A minibinder against Protein Syd

The site on Protein Syd from Oceanospirillales posed a problem of mixed chemistry. Aromatic and aliphatic side chains lay among charged and amide groups, so a binder had to cover nonpolar surface while leaving the polar neighbours either a partner or access to water. All structures and binding outcomes here were predicted by computation, and none was measured.

Target sequence: MPNHQAVKDALNDFHEKFRRCYEIKHQSLPVIEHDSDWPSPCEQQEVADLAEVSWQPVVCEPRLDFDNIESALELELHPDIKAYYGSFYSANLPARTGEGELELLFAWSSKDFERLQENLLGHIWMKRKLRQPVTLFFAVTDMEDINLTLNNETGEIWAEKVGKKPHRKVASNMAEFLNTLEPVV

Starting binder sequence: IREQYKGLKSDEIFELIIMTGFKAYADELVREAGGDKALESRLLNQFVDEAKDLISTLRGLFGDSSLAKALEEYAAEIQVKADEAEAAA

Folding the sequences together gives this model.
Amino acid sequence: MPNHQAVKDALNDFHEKFRRCYEIKHQSLPVIEHDSDWPSPCEQQEVADLAEVSWQPVVCEPRLDFDNIESALELELHPDIKAYYGSFYSANLPARTGEGELELLFAWSSKDFERLQENLLGHIWMKRKLRQPVTLFFAVTDMEDINLTLNNETGEIWAEKVGKKPHRKVASNMAEFLNTLEPVV
Amino acid sequence: IREQYKGLKSDEIFELIIMTGFKAYADELVREAGGDKALESRLLNQFVDEAKDLISTLRGLFGDSSLAKALEEYAAEIQVKADEAEAAA
């Protein structure tokens, strides 16, 4: 069985690498522009709208659950994607591999996590209508309309163009994939 | 990273990706019809009916759903196209 602890550990390691690289380059902790419509527990100070705020990931314990969409879909999501999206609130994290740049997507807050669930449900619904493998996207890339997805049955990581079936295997599992990443700061 | 995603939160990026996928699905139905307007109308009406089911599910689970609203607006657009195909058949 895939190990949700391995994904959580890989994410934690990547967050630490991102923070260290960011501090080296910018001589500050990671910052983001505050949007008063989208407050987050990740933000470290209260600031005015549009002001710069430092942020850090927030561990979710217990892990956020997907019970409502799993029940509605009559489908169990792969443990790795539940660990990926359910373990932390975070800002999106730019990264690179030898093949190019990508941005890891995360829920910024509990409100954003609710919106994530809507979108996962819609994506799975579409994949079923297209008679394609059920996949779950988690990153956007620098290539037109190509995202990174997890195959829900196998846990494999694939490149997938929007509306098309996955076309290239990238990694055998999420933790392996995350461990290949270098931060972009 | 893509210009269209810069400055967007995850939920905004997700919604863009999902709506692009729905558009790709509708485009595939039109291509499947291959110029047969009666078939095109039938496939597009099926898309609208299926979209209504998804909208109902989203609203039942989440109440005020941004994706449901976006899909509802798109389904209305596809309904117009289905009606146009029927008239041309």

The binder, 89 residues long, laid its first helix across target L105, F137 and W125, with further contacts from its N-terminal loop and its second and third helices. Each mutant was made from, and compared with, the best design so far, called the incumbent. Mutations always refer to the binder.

According to the prediction, D11S made the binder better at holding the target. The aspartate, early in the first helix, had formed a salt bridge with target R115 but lay near the like charge of D112. Serine gave up the bridge and hydrogen-bonded to target D112 and N119, plausibly a useful exchange in this setting. This mutant became the incumbent.

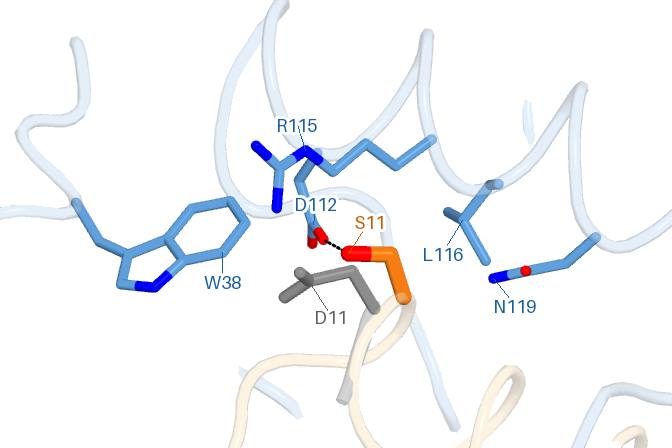
D11S, with the old side chain in gray, the new one in orange and target residues, including D112, R115 and N119, in blue. Dashes in these pictures mark polar contacts in a single prediction; the text goes by what most predictions agree on, which may be fewer bonds.

In the mutant combining R2E, K9R and I17A, predicted binding was about as strong as in the incumbent, which was kept. In the loop, glutamate bonded to the backbone of target D145 but approached its negative charge, while arginine lay against W38 and W108 as lysine had. In the first helix, alanine retained target F137 and lost V162.

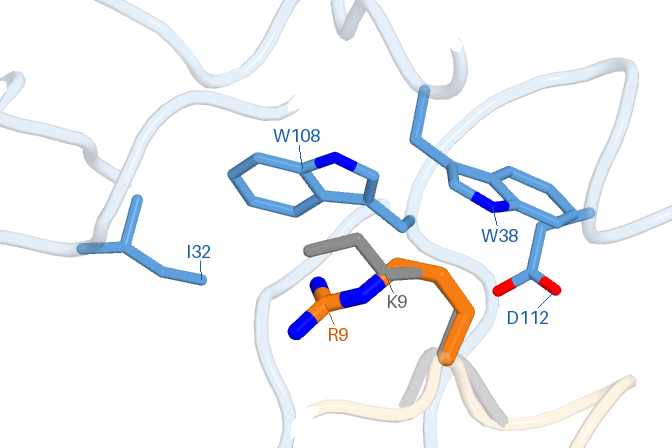
K9R beside target W38, W108 and D112.

With R2A, E15Q and N45K made, the binder was expected to grip about as tightly as the incumbent, and the set was not retained. Alanine shed the arginine's faint contacts, glutamine grazed target N119 as glutamate had, and position 45 in the second helix made no lasting contact either way.

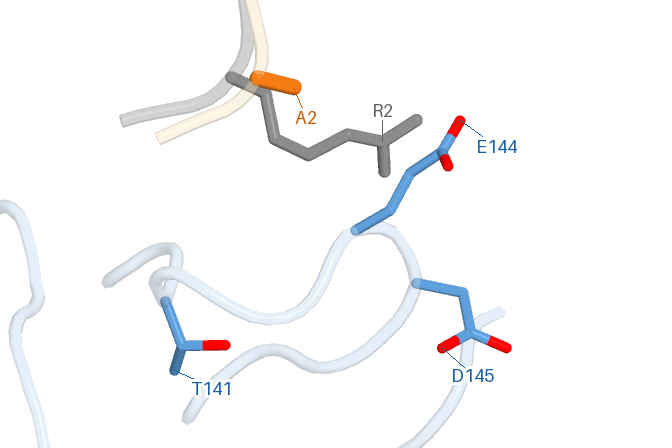
R2A near target T141, E144 and D145.

L61R left the binder no better or worse at holding the target in the prediction. The second-helix leucine had rested on target A72, and arginine added hydrogen bonds to N68 and S71. These may only have repaid the cost of taking polar groups out of water. Leucine stayed.

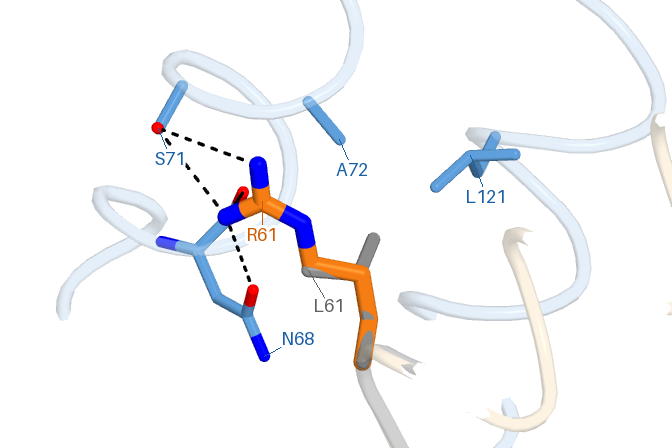
L61R with target N68, S71 and A72.

In the I18A mutant, the computed bond with the target was stronger than in the incumbent. Isoleucine had touched target N119 and H123, whereas alanine only brushed N119. Farther along the first helix, binder F22, Y25 and E28 gained contact with target G122, W125 and L130, respectively, although Y25 lost M126. The smaller side chain perhaps let the helix settle better, and it was carried forward.

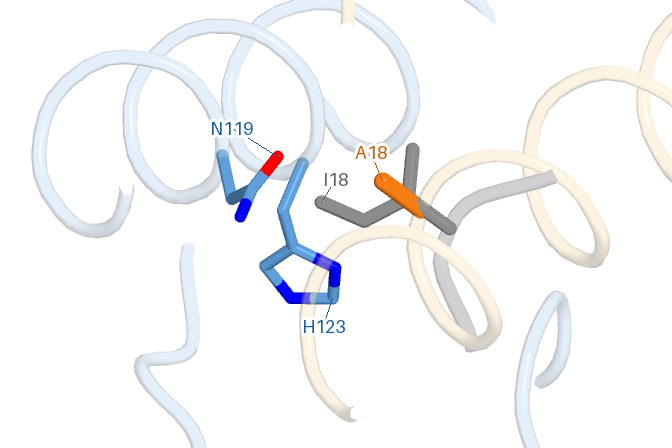
I18A beside target N119 and H123.

Once I1K, Y25F and F62L were made, the modelled grip was looser than the incumbent's. Lysine lost the terminal isoleucine's contact with target T141, while phenylalanine kept the tyrosine's partners. Binder F62, in the second helix, had spanned target I69, E114, Q117 and E118, but leucine reached only E118. That lost coverage was a plausible cause, though it was not isolated.

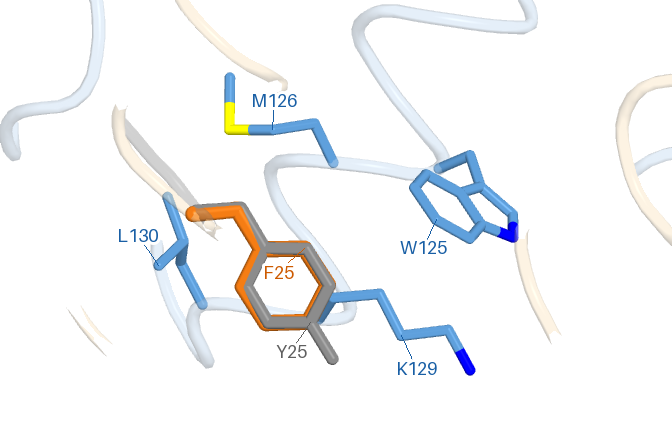
Y25F with target W125, K129 and L130.

By the prediction, K9E, Y25F and L67Q together made the binder far worse at holding the target. Glutamate brought negative charge near target D35 and D112, and glutamine in the third helix exchanged leucine's packing against E118 for a hydrogen bond to N119. Position 25 kept its contacts, which suggested repulsion, lost packing or both as the cause.

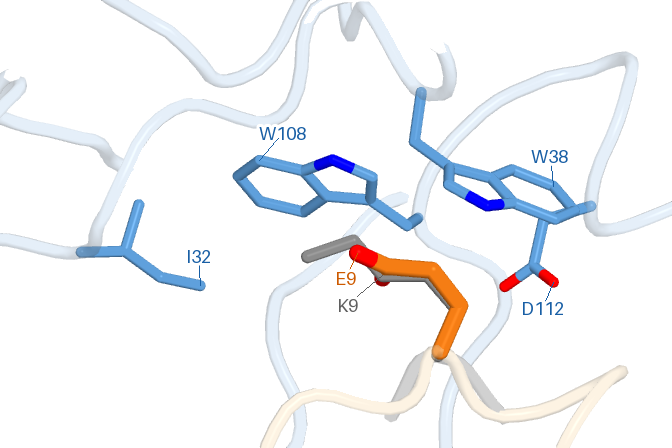
K9E among target W38, W108 and D112.

In the mutant carrying R2A, S11D and I13T, predicted binding was stronger than in the incumbent. Alanine formed a backbone-to-backbone hydrogen bond with target T141, and binder Q4 and Y5 gained hydrogen bonds to target D145 and N147. The restored aspartate touched target W38 and R115, again near the charge of D112, while threonine kept isoleucine's contact with L105. A better-seated loop may have outweighed the repulsion, but no single mutation could be credited. All three passed into the new incumbent.

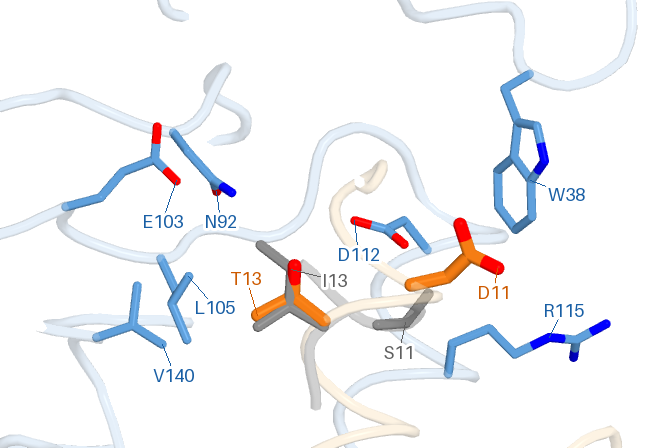
S11D and I13T with target W38, L105, D112 and R115.

After E50R, the binder was expected to grip about as tightly as the incumbent. This second-helix mutation replaced a salt bridge to target K129 with a pairing of like charges, yet preserved packing against W125 and K129. The bridge apparently contributed little. Glutamate remained.

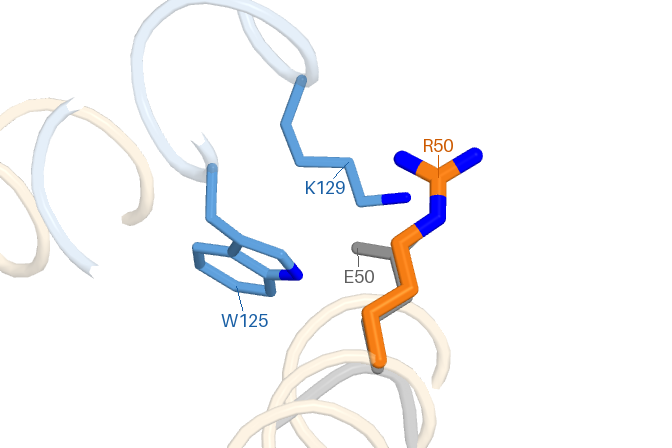
E50R beside target W125 and K129.

The combination of E15H, Y25W and L54H was predicted to make the binder worse at holding the target. Positions 15 and 25 kept their partners, while histidine at 54 met target L121 as well as leucine's partner, W125. Binder S66 lost its hold on target R115 and E118. A polar ring in a nonpolar patch, or added bulk at 25, may have disturbed the fit.

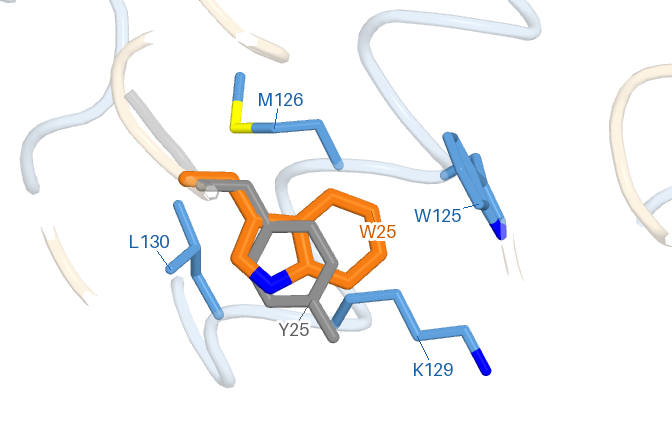
Y25W with target W125, M126, K129 and L130.

In the T57I mutant, computed binding was about as strong as in the incumbent, so threonine stayed. Both side chains only skimmed target A72 and L121 from the second helix, probably too lightly for added hydrophobicity to matter.

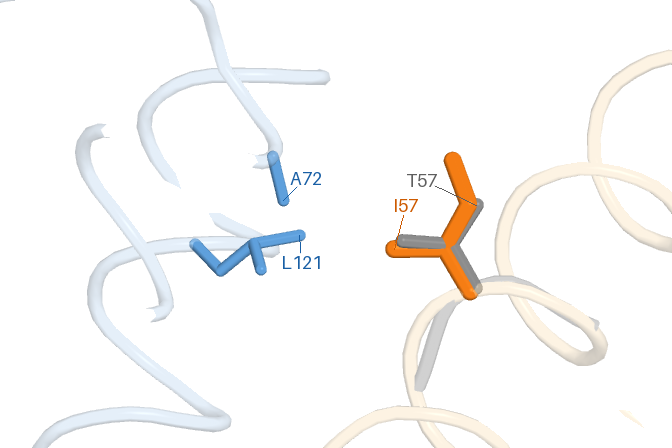
T57I near target A72 and L121.

With A2S in place, the predicted grip was about as tight as before, and alanine was kept. Serine preserved the hydrogen bond to target T141, as suited an interaction between backbones.

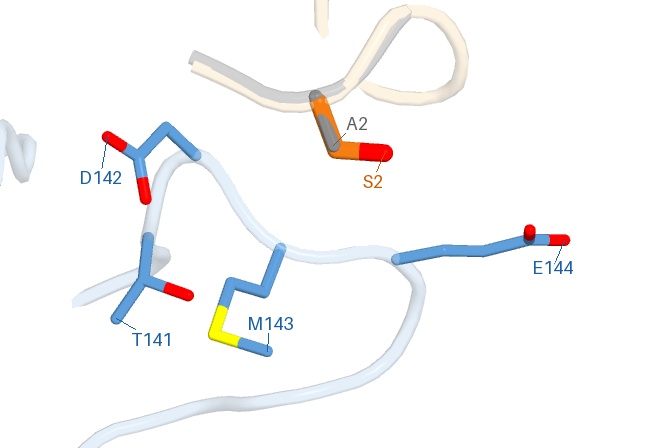
A2S alongside target T141, D142, M143 and E144.

According to the prediction, A24F made the binder neither better nor worse at holding the target. Alanine in the first helix had scarcely reached target V162 and G163, whereas the ring lay against L130, G163 and K164. The contacts did not explain why this brought no gain, and the incumbent stood.

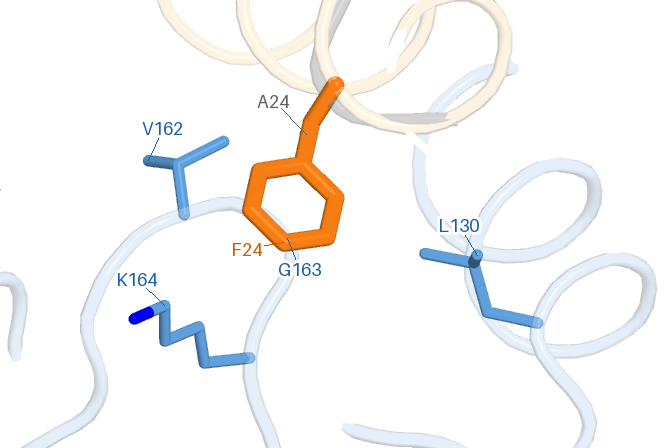
A24F with target L130, G163 and K164.

In the mutant bearing I17Y, L54N and L67N, the modelled bond was far weaker than in the incumbent. Tyrosine extended beyond target F137 to hydrogen-bond with N147, while binder Q4 and Y5 lost their bonds to target D145 and N147. The asparagines put amides where leucines had met target W125 and E118. Loop displacement and reduced nonpolar cover could both have contributed, despite new bonds from position 67 to target R115 and N119.

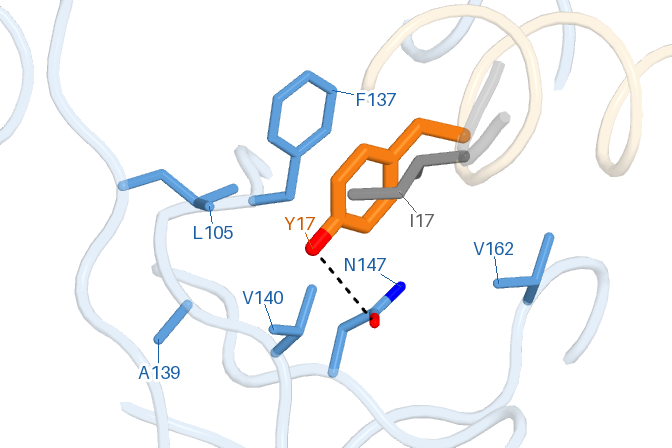
I17Y among target L105, F137, V140 and N147.

Once Y5M, D11W and L67K were made, the binder was expected to grip more loosely than the incumbent. Methionine lacked tyrosine's hydrogen bond to target N147, and tryptophan lost the backbone bond to D112. Lysine kept leucine's contacts with target E118 and bonded to N119. Binder A2 and Q4 also lost their hydrogen bonds, suggesting that the set had loosened the loop.

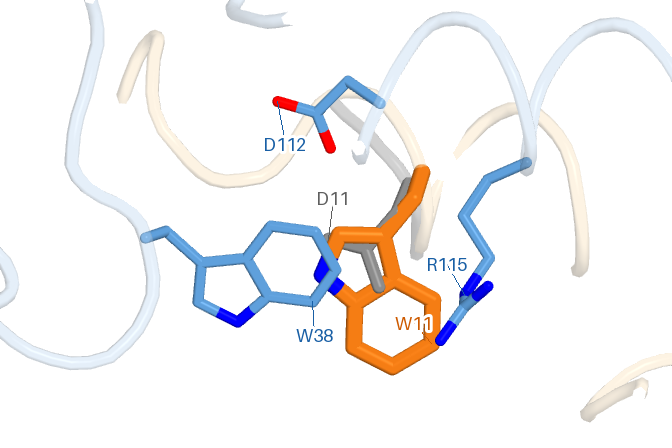
D11W beside target W38, D112 and R115.

Y25F alone was predicted to leave the binder no better or worse at holding the target, and tyrosine was kept. Either ring lay against target W125, K129 and L130. The hydroxyl thus seemed dispensable, which pointed to the accompanying mutations in the earlier Y25F mutants.

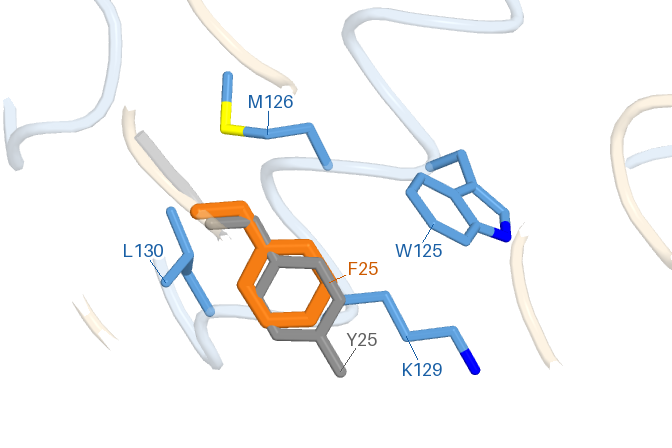
Y25F beside target W125, M126, K129 and L130.

In the F14W mutant, computed binding was about as strong as in the incumbent. Tryptophan kept phenylalanine's contacts with target L105, R115, L116, N119 and F137 and added Y85, F106, A107 and D112. Neighbouring binder residues S10 and D11 lost hydrogen bonds to target D112, perhaps offsetting the extra coverage. Phenylalanine stayed.

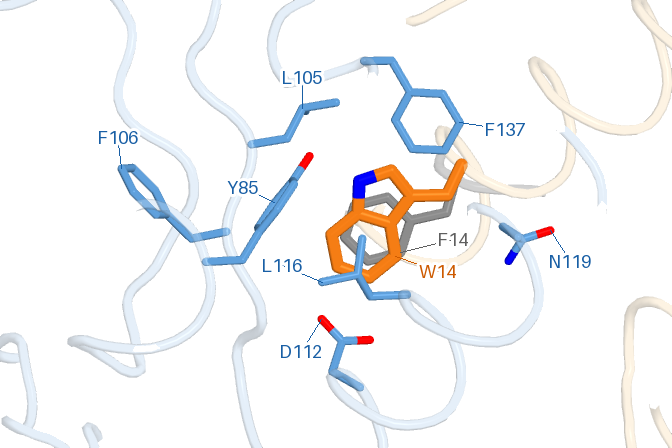
F14W among target Y85, L105, F106, L116 and F137.

The best design overall was the incumbent established by R2A, S11D and I13T. It differed from the start by R2A, I13T and I18A, position 11 having returned to aspartate. Its predicted binding was far better than that of the start, and its interface was modelled with confidence.

Final binder sequence: IAEQYKGLKSDETFELIAMTGFKAYADELVREAGGDKALESRLLNQFVDEAKDLISTLRGLFGDSSLAKALEEYAAEIQVKADEAEAAA

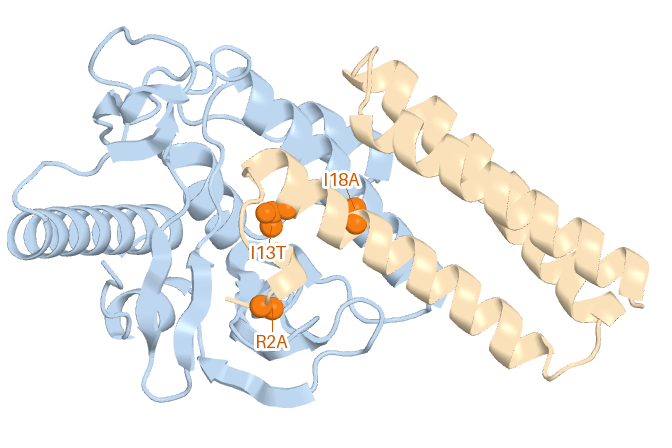
The final complex, with the target in pale blue, the binder in pale orange and side chains that differ from the start as orange spheres.

Against this target, the predictions favored a broad nonpolar face: binder F14 and I17 on target F137, binder F22, Y25 and L54 around target W125, and binder F62 and L67 beside target E118. Position 14 accepted phenylalanine or tryptophan, position 25 accepted tyrosine or phenylalanine, and position 18 did better with small alanine than with isoleucine. The favored design also fastened its loop by hydrogen bonds from the backbone of a small residue at 2, and from Q4 and Y5, to target T141, D145 and N147.

The predictions disfavored sets that put polar residues at binder 54 or 67, an acid at 9, a smaller side chain at 62, methionine at 5 or bulky rings at 11 or 17, although each warning rested on combined mutations. Extra contacts from 24 or 61 brought no predicted benefit.